# An antibody against a UPF0033 domain-containing protein

A lone tryptophan sits on a helix of this UPF0033 domain-containing protein from Actinomycetota, at a site that mixes hydrophobic side chains with charged ones.

Target sequence: MTGPETLDCRGQRCPLPVIALARRLPELPVGAVLRVLADDPAAAVDIPAWCRMRGQEYVGAVTDGYDVRRLT

Starting antibody Fv: VH: QVQLQQSGPRLVRPSQTLSLTCAISGDSIKSDFALQSWIRQSPSRGLEWLGRTYYLFRWRNDYAVSVKSRITVNPDTSRNQFTLQLNSVTPEDTALYYCARWNFSEEGDPDYDSEYWGQGTLVTVSS VL: QSALTQPASVSGSPGQSITISCTGTSSDVSDDSYTNWYQQHPDKAPKVLLYEDKYRESGVSSRFSGSKSGNTASLTISGLQAEDQADYHCSSFDHFTSSVFGGGTKLTVL

Structure prediction before any mutation:
Amino acid sequence: MTGPETLDCRGQRCPLPVIALARRLPELPVGAVLRVLADDPAAAVDIPAWCRMRGQEYVGAVTDGYDVRRLT
Amino acid sequence: QVQLQQSGPRLVRPSQTLSLTCAISGDSIKSDFALQSWIRQSPSRGLEWLGRTYYLFRWRNDYAVSVKSRITVNPDTSRNQFTLQLNSVTPEDTALYYCARWNFSEEGDPDYDSEYWGQGTLVTVSS
Amino acid sequence: QSALTQPASVSGSPGQSITISCTGTSSDVSDDSYTNWYQQHPDKAPKVLLYEDKYRESGVSSRFSGSKSGNTASLTISGLQAEDQADYHCSSFDHFTSSVFGGGTKLTVL
Repeated sequence: MTGPETLDCRGQRCPLPVIALARRLPELPVGAVLRVLADDPAAAVDIPAWCRMRGQEYVGAVTDGYDVRRLT
Repeated sequence: QVQLQQSGPRLVRPSQTLSLTCAISGDSIKSDFALQSWIRQSPSRGLEWLGRTYYLFRWRNDYAVSVKSRITVNPDTSRNQFTLQLNSVTPEDTALYYCARWNFSEEGDPDYDSEYWGQGTLVTVSS
Repeated sequence: QSALTQPASVSGSPGQSITISCTGTSSDVSDDSYTNWYQQHPDKAPKVLLYEDKYRESGVSSRFSGSKSGNTASLTISGLQAEDQADYHCSSFDHFTSSVFGGGTKLTVL
């Protein structure tokens, strides 16, 4: 049993954090939370937008990143 | 299958604007996670990334710091093309200019990623 | 601030393995950045060989491999062949300031 999977995209400019999110989330079980660490300011807008477009849950911002839950 | 075809003048006078066009066939310029870039090459500086344009929820641009004040890269979705405009050129901007496109697959591992290059356009900046 | 350093030239005989280094500052080549490798024959556009440090582009021979340790990325060509004679460029993709290229390495096959 592990805590939330963490995907470290700090130091990467968009669109790379969104691409990494898109690739990793389907590998987790439905209902799992993925923590995306990112420091490009565009991620604060793009990660929630990606979640809305793909039908996933934007859980919220956390220290250094964003939590996303797989719904589908 | 994807091909990039460059066009534009090969001689530009100092202080003018260098303009090049890259036409994409075989895929849409507005594809998610497709990055359209301009790169130039000269003997004194090697390969130099200049900037890019791409669409992700909106059109985005990133430019190299060295040219940020002079460069514009514009998409044209109706013609499936993107352009380079480099203002106030000097002889130091003489180079072989390439357009390139990097595709990132959203649903696959990195083995589905690909990169395509145009044929190159030698641009001379001279009186 | 940031520049990628490659040796200006390397050489090897057919059948040997050679390694080309690409060293940057911690902001250019790190665990959090990606390095691409390109092969360029005379009068041709660069062709990507490896992306994201080690993934081979479709159709690229397994003789080409990549690795990264600290601030140094490496391209290794095993079983050197005459057609490998070319210029090789490294690049750092999605660095905070811009994408950057190394100065290039001319490989001569003796």

Binder residues carry H: for the heavy chain or L: for the light chain, and target residues have no prefix. Numbering is sequential along each chain. Every structure and binding outcome here is computed, and none is measured. Each variant is built on the best design so far, called the reference, which stays until a variant beats it.

## The hydrophobic patch and the neighbouring loop

Problem: A variant combines L to T at position H:35, R to Y at H:58, S to D at H:105 and F to V at L:93. H:L35 rests on P15, L:F93 rests on L16, and the H:S105 backbone hydrogen-bonds to R23, while H:R58 has no steady partner. What happens?

Solution: Computed binding goes down sharply. No reliable pose emerges, so contacts cannot explain the result, though smaller side chains may cover P15 and L16 poorly.

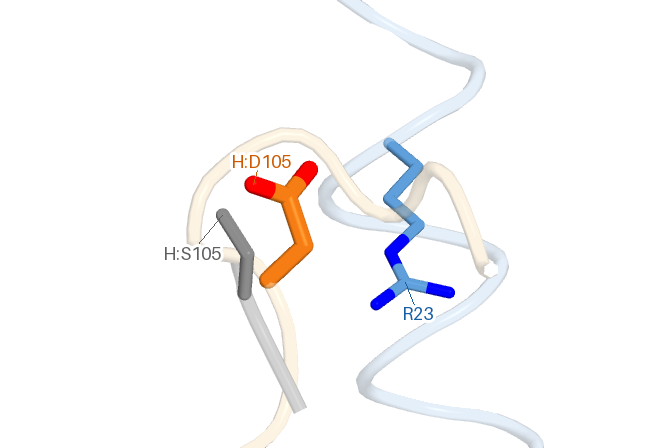
S to D at H:105 near R23, laid onto the reference pose, with the old side chain gray, the new one orange and the target blue. Throughout, dashed lines are the polar contacts of just the one model drawn; the description keeps to bonds found in a majority of the models.

Problem: L:F96 grazes G11 and R13, and L:S98 makes no lasting contact. What follows from F to K at position L:96 with S to I at L:98?

Solution: The prediction is about level. L:K96 grazes R13 and L:I98 packs against it, without evident net benefit.

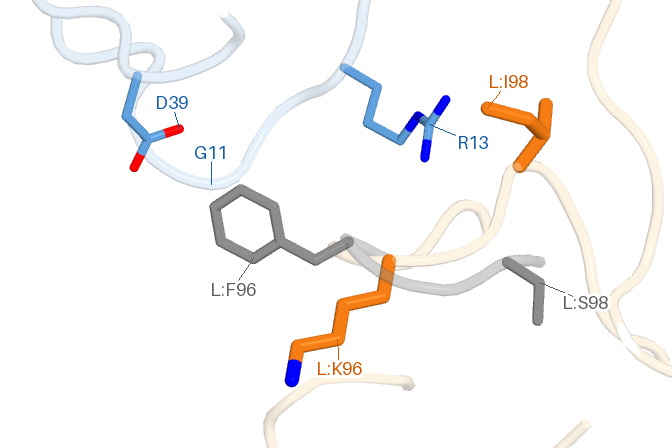
F to K at L:96 and S to I at L:98, with G11, R13 and D39.

Problem: H:L56 lies against P15 and V18, and L:F93 against L16. How does L to A at position H:56 fare with F to N at L:93?

Solution: The variant is predicted to bind more weakly. Neither new residue keeps a steady contact. Lost hydrophobic packing is the likely cause, at either position or both.

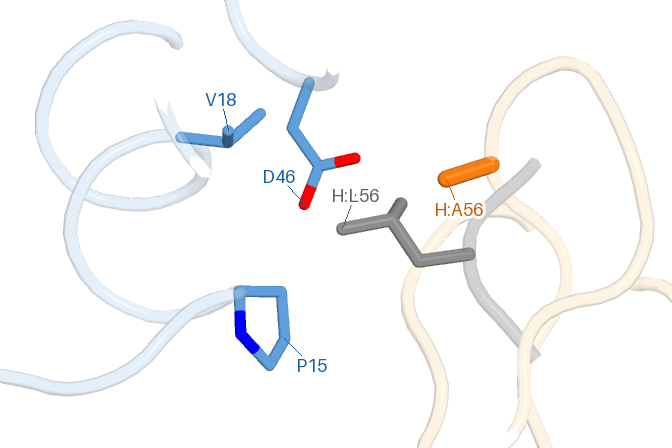
L to A at H:56, with P15, V18 and D46.

Problem: L:D32 has no steady contact with the target. What does D to N at position L:32 do?

Solution: It comes out ahead in the prediction and becomes the reference. L:N32 hydrogen-bonds to the R10 backbone and, through its own backbone, to Q12. Unlike aspartate, the amide can donate hydrogen bonds, which probably suits this loop's backbone.

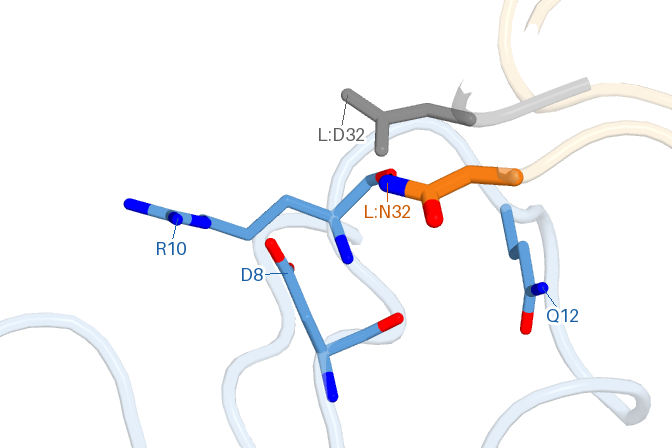
D to N at L:32, with D8, R10 and Q12.

## The helical face and the turn at G11

Problem: H:F57 packs against A49, W50 and M53, and H:D113 forms a salt bridge with R23. H:L56 brushes P15, V18 and D46, and L:S98 brushes R13. What comes of L to I at position H:56, F to R at H:57, D to T at H:113 and S to I at L:98?

Solution: This is expected to be a far weaker binder, and its placement is uncertain. Putting a charge on the hydrophobic surface around W50 is a plausible cause, but that change is not isolated.

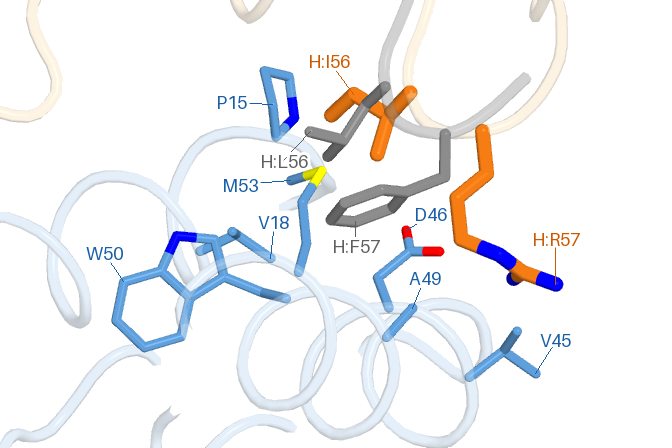
F to R at H:57 and L to I at H:56, with P15, V18, A49, W50 and M53.

Problem: L:H95 packs against G11 and Q12, and its backbone hydrogen-bonds to G11 and R13. What is the effect of H to S at position L:95?

Solution: Computed binding is about unchanged. Serine holds no steady contact, which suggests that the histidine's interactions add little overall.

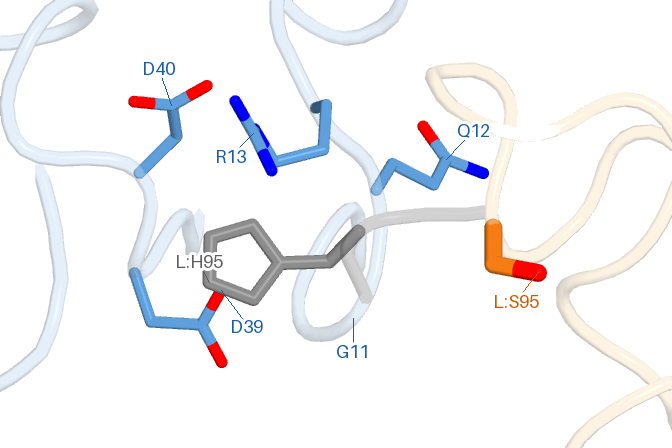
H to S at L:95, with G11, Q12 and R13.

Problem: L:H95 still meets G11, Q12 and R13, while H:L56 skims P15, V18 and D46. What about L to K at position H:56 with H to Q at L:95?

Solution: The pair falls far behind in the prediction, with no dependable pose. Since L:95 tolerates serine, suspicion falls on lysine's charge beside P15 and V18, although glutamine may contribute.

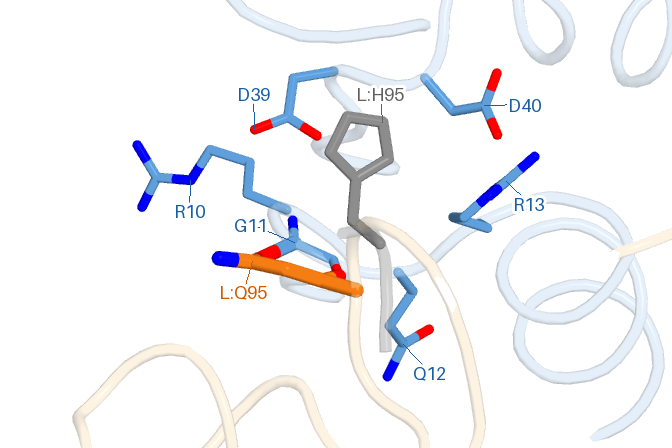
H to Q at L:95, with the loop from R10 to R13.

Problem: H:F33 covers V18 and I19, and H:D113 pairs with R23. How do F to K at position H:33 and D to G at H:113 fare?

Solution: Computed binding goes down steeply. H:K33 sits near the like-charged R54, and H:G113 loses the salt bridge. Elsewhere, H:L35 leaves P15, H:F104 leaves L16 and H:S105 loses its bond to R23. H:Y112 now packs against R23, while H:E107 approaches the like-charged E27. Trading hydrophobic cover for repulsion probably helps unsettle the wider interface.

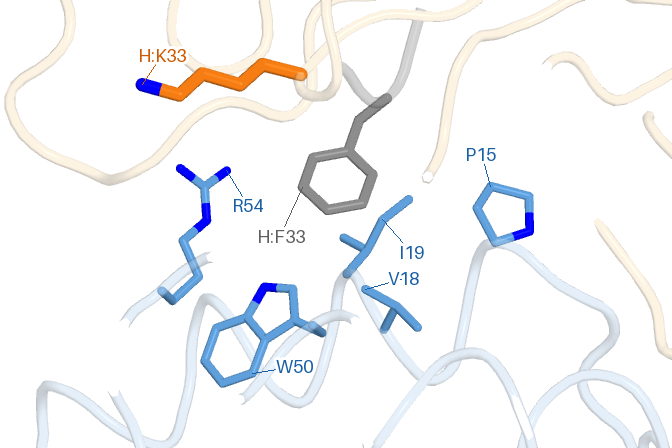
F to K at H:33, with V18, I19 and R54.

## Around L16, R23 and D46

Problem: L:Y34 leans on L16. What does Y to M at position L:34 do?

Solution: Predicted binding holds steady. Methionine also packs against L16, so a flexible hydrophobic chain seems able to replace the ring.

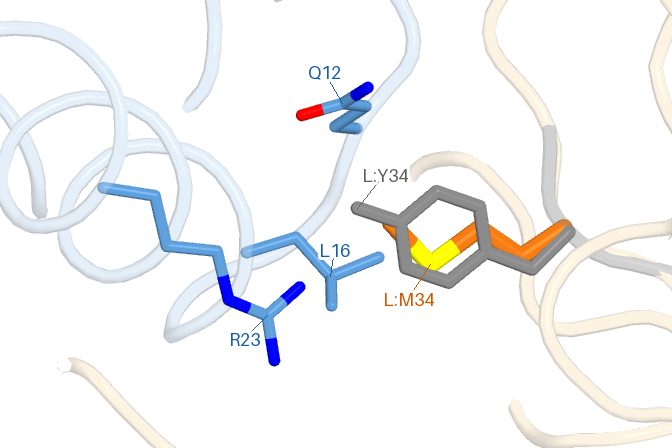
Y to M at L:34, with Q12, L16 and R23.

Problem: The H:S105 backbone bonds to R23. H:G108 lightly touches R23 and E27, L:D94 grazes G11 and R13, and L:F96 grazes R13. What follows from S to T at position H:105, G to A at H:108, D to R at L:94 and F to Y at L:96?

Solution: The variant roughly ties in the prediction. L:Y96 loses its glancing contact, and the others persist. Backbone bonds and light touches probably depend little on these side chains.

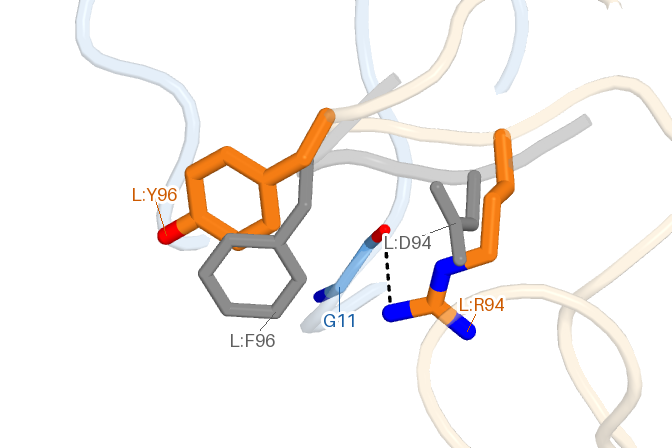
D to R at L:94 and F to Y at L:96, with G11.

Problem: H:R60 forms a salt bridge with D46, and L:S98 brushes R13. How does R to K at position H:60 fare with S to V at L:98?

Solution: The variant is predicted to bind more tightly, and both changes enter the reference. H:K60 keeps the salt bridge and L:V98 has no steady partner, so these contacts do not explain the gain.

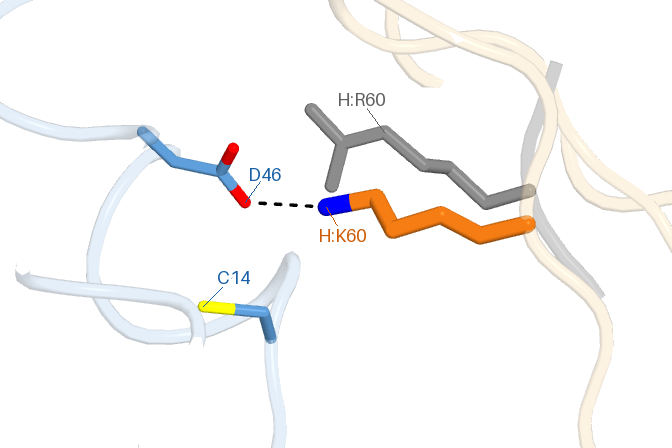
R to K at H:60, with C14 and D46.

Problem: H:F104 packs against L16 and I19, while L:F96 skims G11 and R13. What comes of F to Y at position H:104 with F to S at L:96?

Solution: Computed binding hardly moves. Tyrosine keeps the same packing, presumably because the ring remains, and L:S96 gives up only marginal contacts.

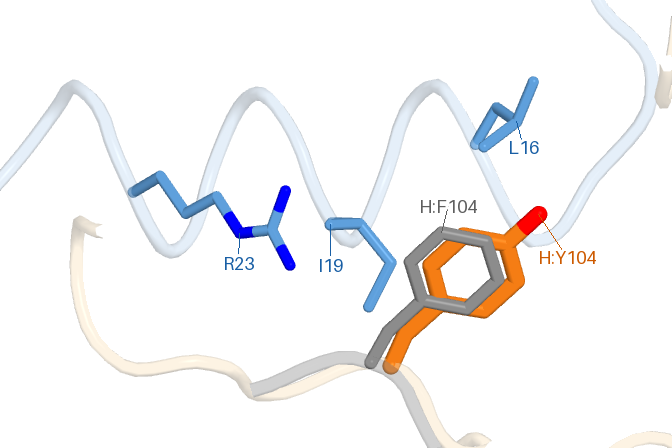
F to Y at H:104, with L16, I19 and R23.

Problem: H:L56 rests on V18, H:R58 rests on V45, both H:R58 and H:K60 pair with D46, and L:T97 grazes R13. What happens with L to G at position H:56, R to Y at H:58, K to R at H:60 and T to E at L:97?

Solution: This comes out behind in the prediction. H:G56 loses its packing, and H:Y58 only brushes V45, without a salt bridge. H:R60 still pairs with D46, and L:E97 still grazes R13. The losses at H:56 and H:58 are likely causes, though reverting H:60 may also matter.

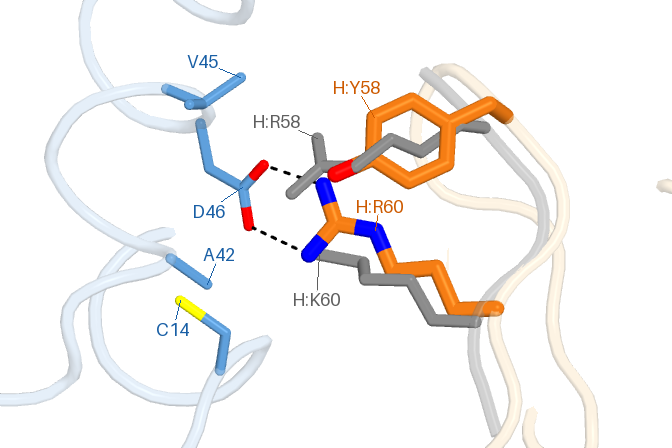
K to R at H:60 and R to Y at H:58, with C14, A42, V45 and D46.

## C14, P15 and the rim

Problem: H:Y54 hydrogen-bonds to the C14 backbone and packs against P15. L:D94 shares a backbone hydrogen bond with R13 and touches L16. What do Y to L at position H:54 and D to R at L:94 do?

Solution: Predicted binding stays about the same. H:L54 packs against C14 and P15, and L:R94 against G11. H:L56 and H:K60 gain contact with C14, and H:K60 with A42, but H:D32 loses its salt bridge to R54. Gains and losses may cancel.

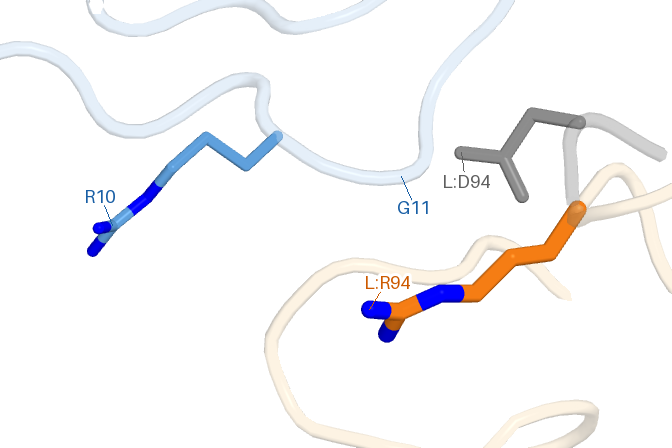
D to R at L:94 near R10 and G11, with the old binder laid onto the new pose.

Problem: H:L35 sits against P15. What is the effect of L to V at position H:35?

Solution: The prediction shows little difference. Valine still reaches P15, so a shorter hydrophobic side chain appears sufficient.

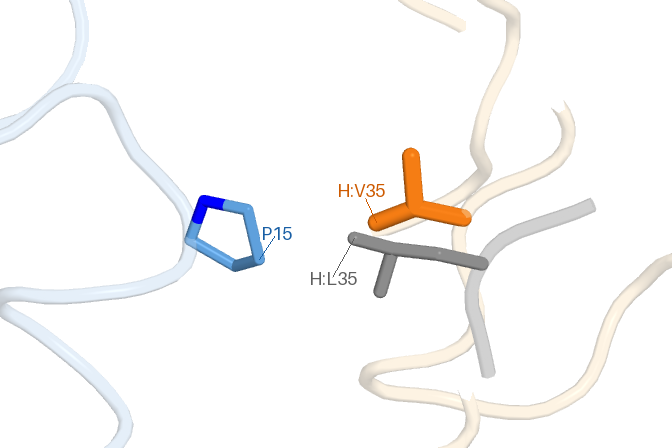
L to V at H:35, with P15.

Problem: H:D113 forms a salt bridge with R23. How does D to R at position H:113 fare?

Solution: Computed binding is about level, although H:R113 has no steady contact. The bridge seems dispensable, perhaps because R23 has other partners. This points to H:K33 and H:R57 as likelier causes of the earlier losses that included changes at H:113.

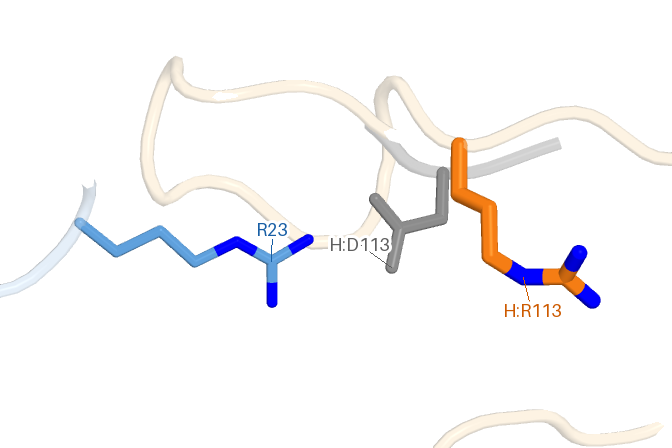
D to R at H:113, with R23.

Problem: H:Y54 bonds to the C14 backbone and rests on P15, H:G108 grazes R23, L:H95 packs against G11, and L:T35 has no steady partner. What follows from Y to F at position H:54, G to A at H:108, T to V at L:35 and H to S at L:95?

Solution: Computed binding goes up, and all four changes are kept. H:F54 gives up the hydrogen bond and packs against C14 and P15. H:A108 brushes R23 and E27, and the neighbouring H:E107 gains a backbone hydrogen bond to R23. L:S95 skims G11 and R13, while L:V35 has no lasting contact. The new packing and bond may help, but no single change can be credited.

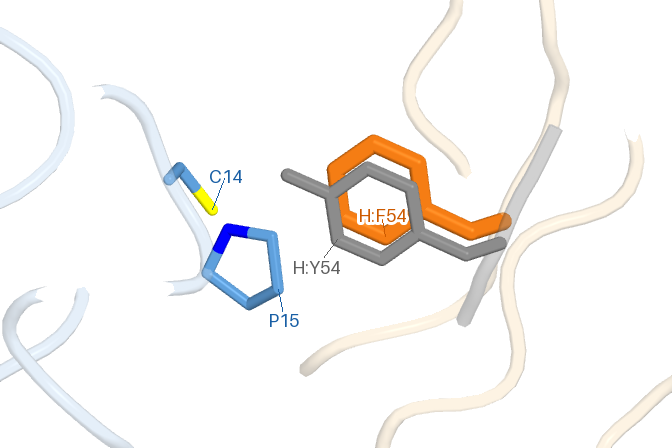
Y to F at H:54, with C14 and P15.

## The whole interface

This last variant is the best overall. It has a confidently modelled interface and is expected to be a far stronger binder than the start. It carries H:F54, H:K60, H:A108, L:N32, L:V35, L:S95 and L:V98.

Final sequence: VH: QVQLQQSGPRLVRPSQTLSLTCAISGDSIKSDFALQSWIRQSPSRGLEWLGRTFYLFRWKNDYAVSVKSRITVNPDTSRNQFTLQLNSVTPEDTALYYCARWNFSEEADPDYDSEYWGQGTLVTVSS VL: QSALTQPASVSGSPGQSITISCTGTSSDVSDNSYVNWYQQHPDKAPKVLLYEDKYRESGVSSRFSGSKSGNTASLTISGLQAEDQADYHCSSFDSFTVSVFGGGTKLTVL

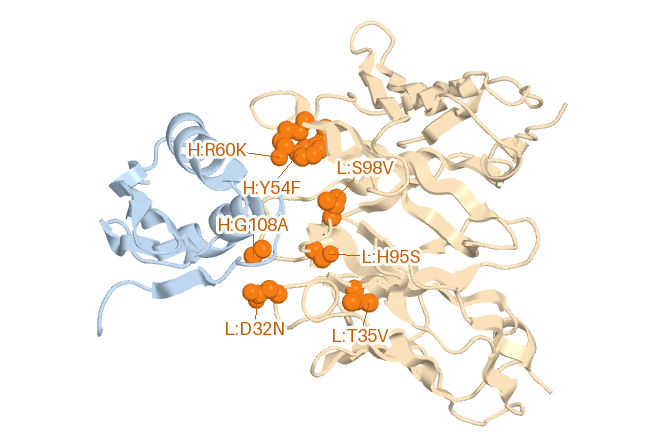
The final complex, with the target pale blue, the binder pale orange and side chains that differ from the start as orange spheres.

The predictions favor hydrophobic cover across the site: H:F33 on V18 and I19, H:F57 on A49, W50 and M53, H:L56 by P15, and an aromatic ring at H:104 on L16 and I19. Nonpolar side chains also suit H:35 and H:54 near P15, and tyrosine or methionine suits L:34 on L16.

Around this core, they favor asparagine at L:32 for the backbone of the R10 loop, the only gain traced to a single change. The final model also places basic H:R58 against D46, and acidic H:E106 and L:E52 against R54 and R23, though those two acids are never varied. H:113 and L:96 appear permissive.

The predictions argue against positive charge at H:33, H:56 or H:57, and against shrinking H:56 or L:93, although each of these warnings is inferred from variants with several changes.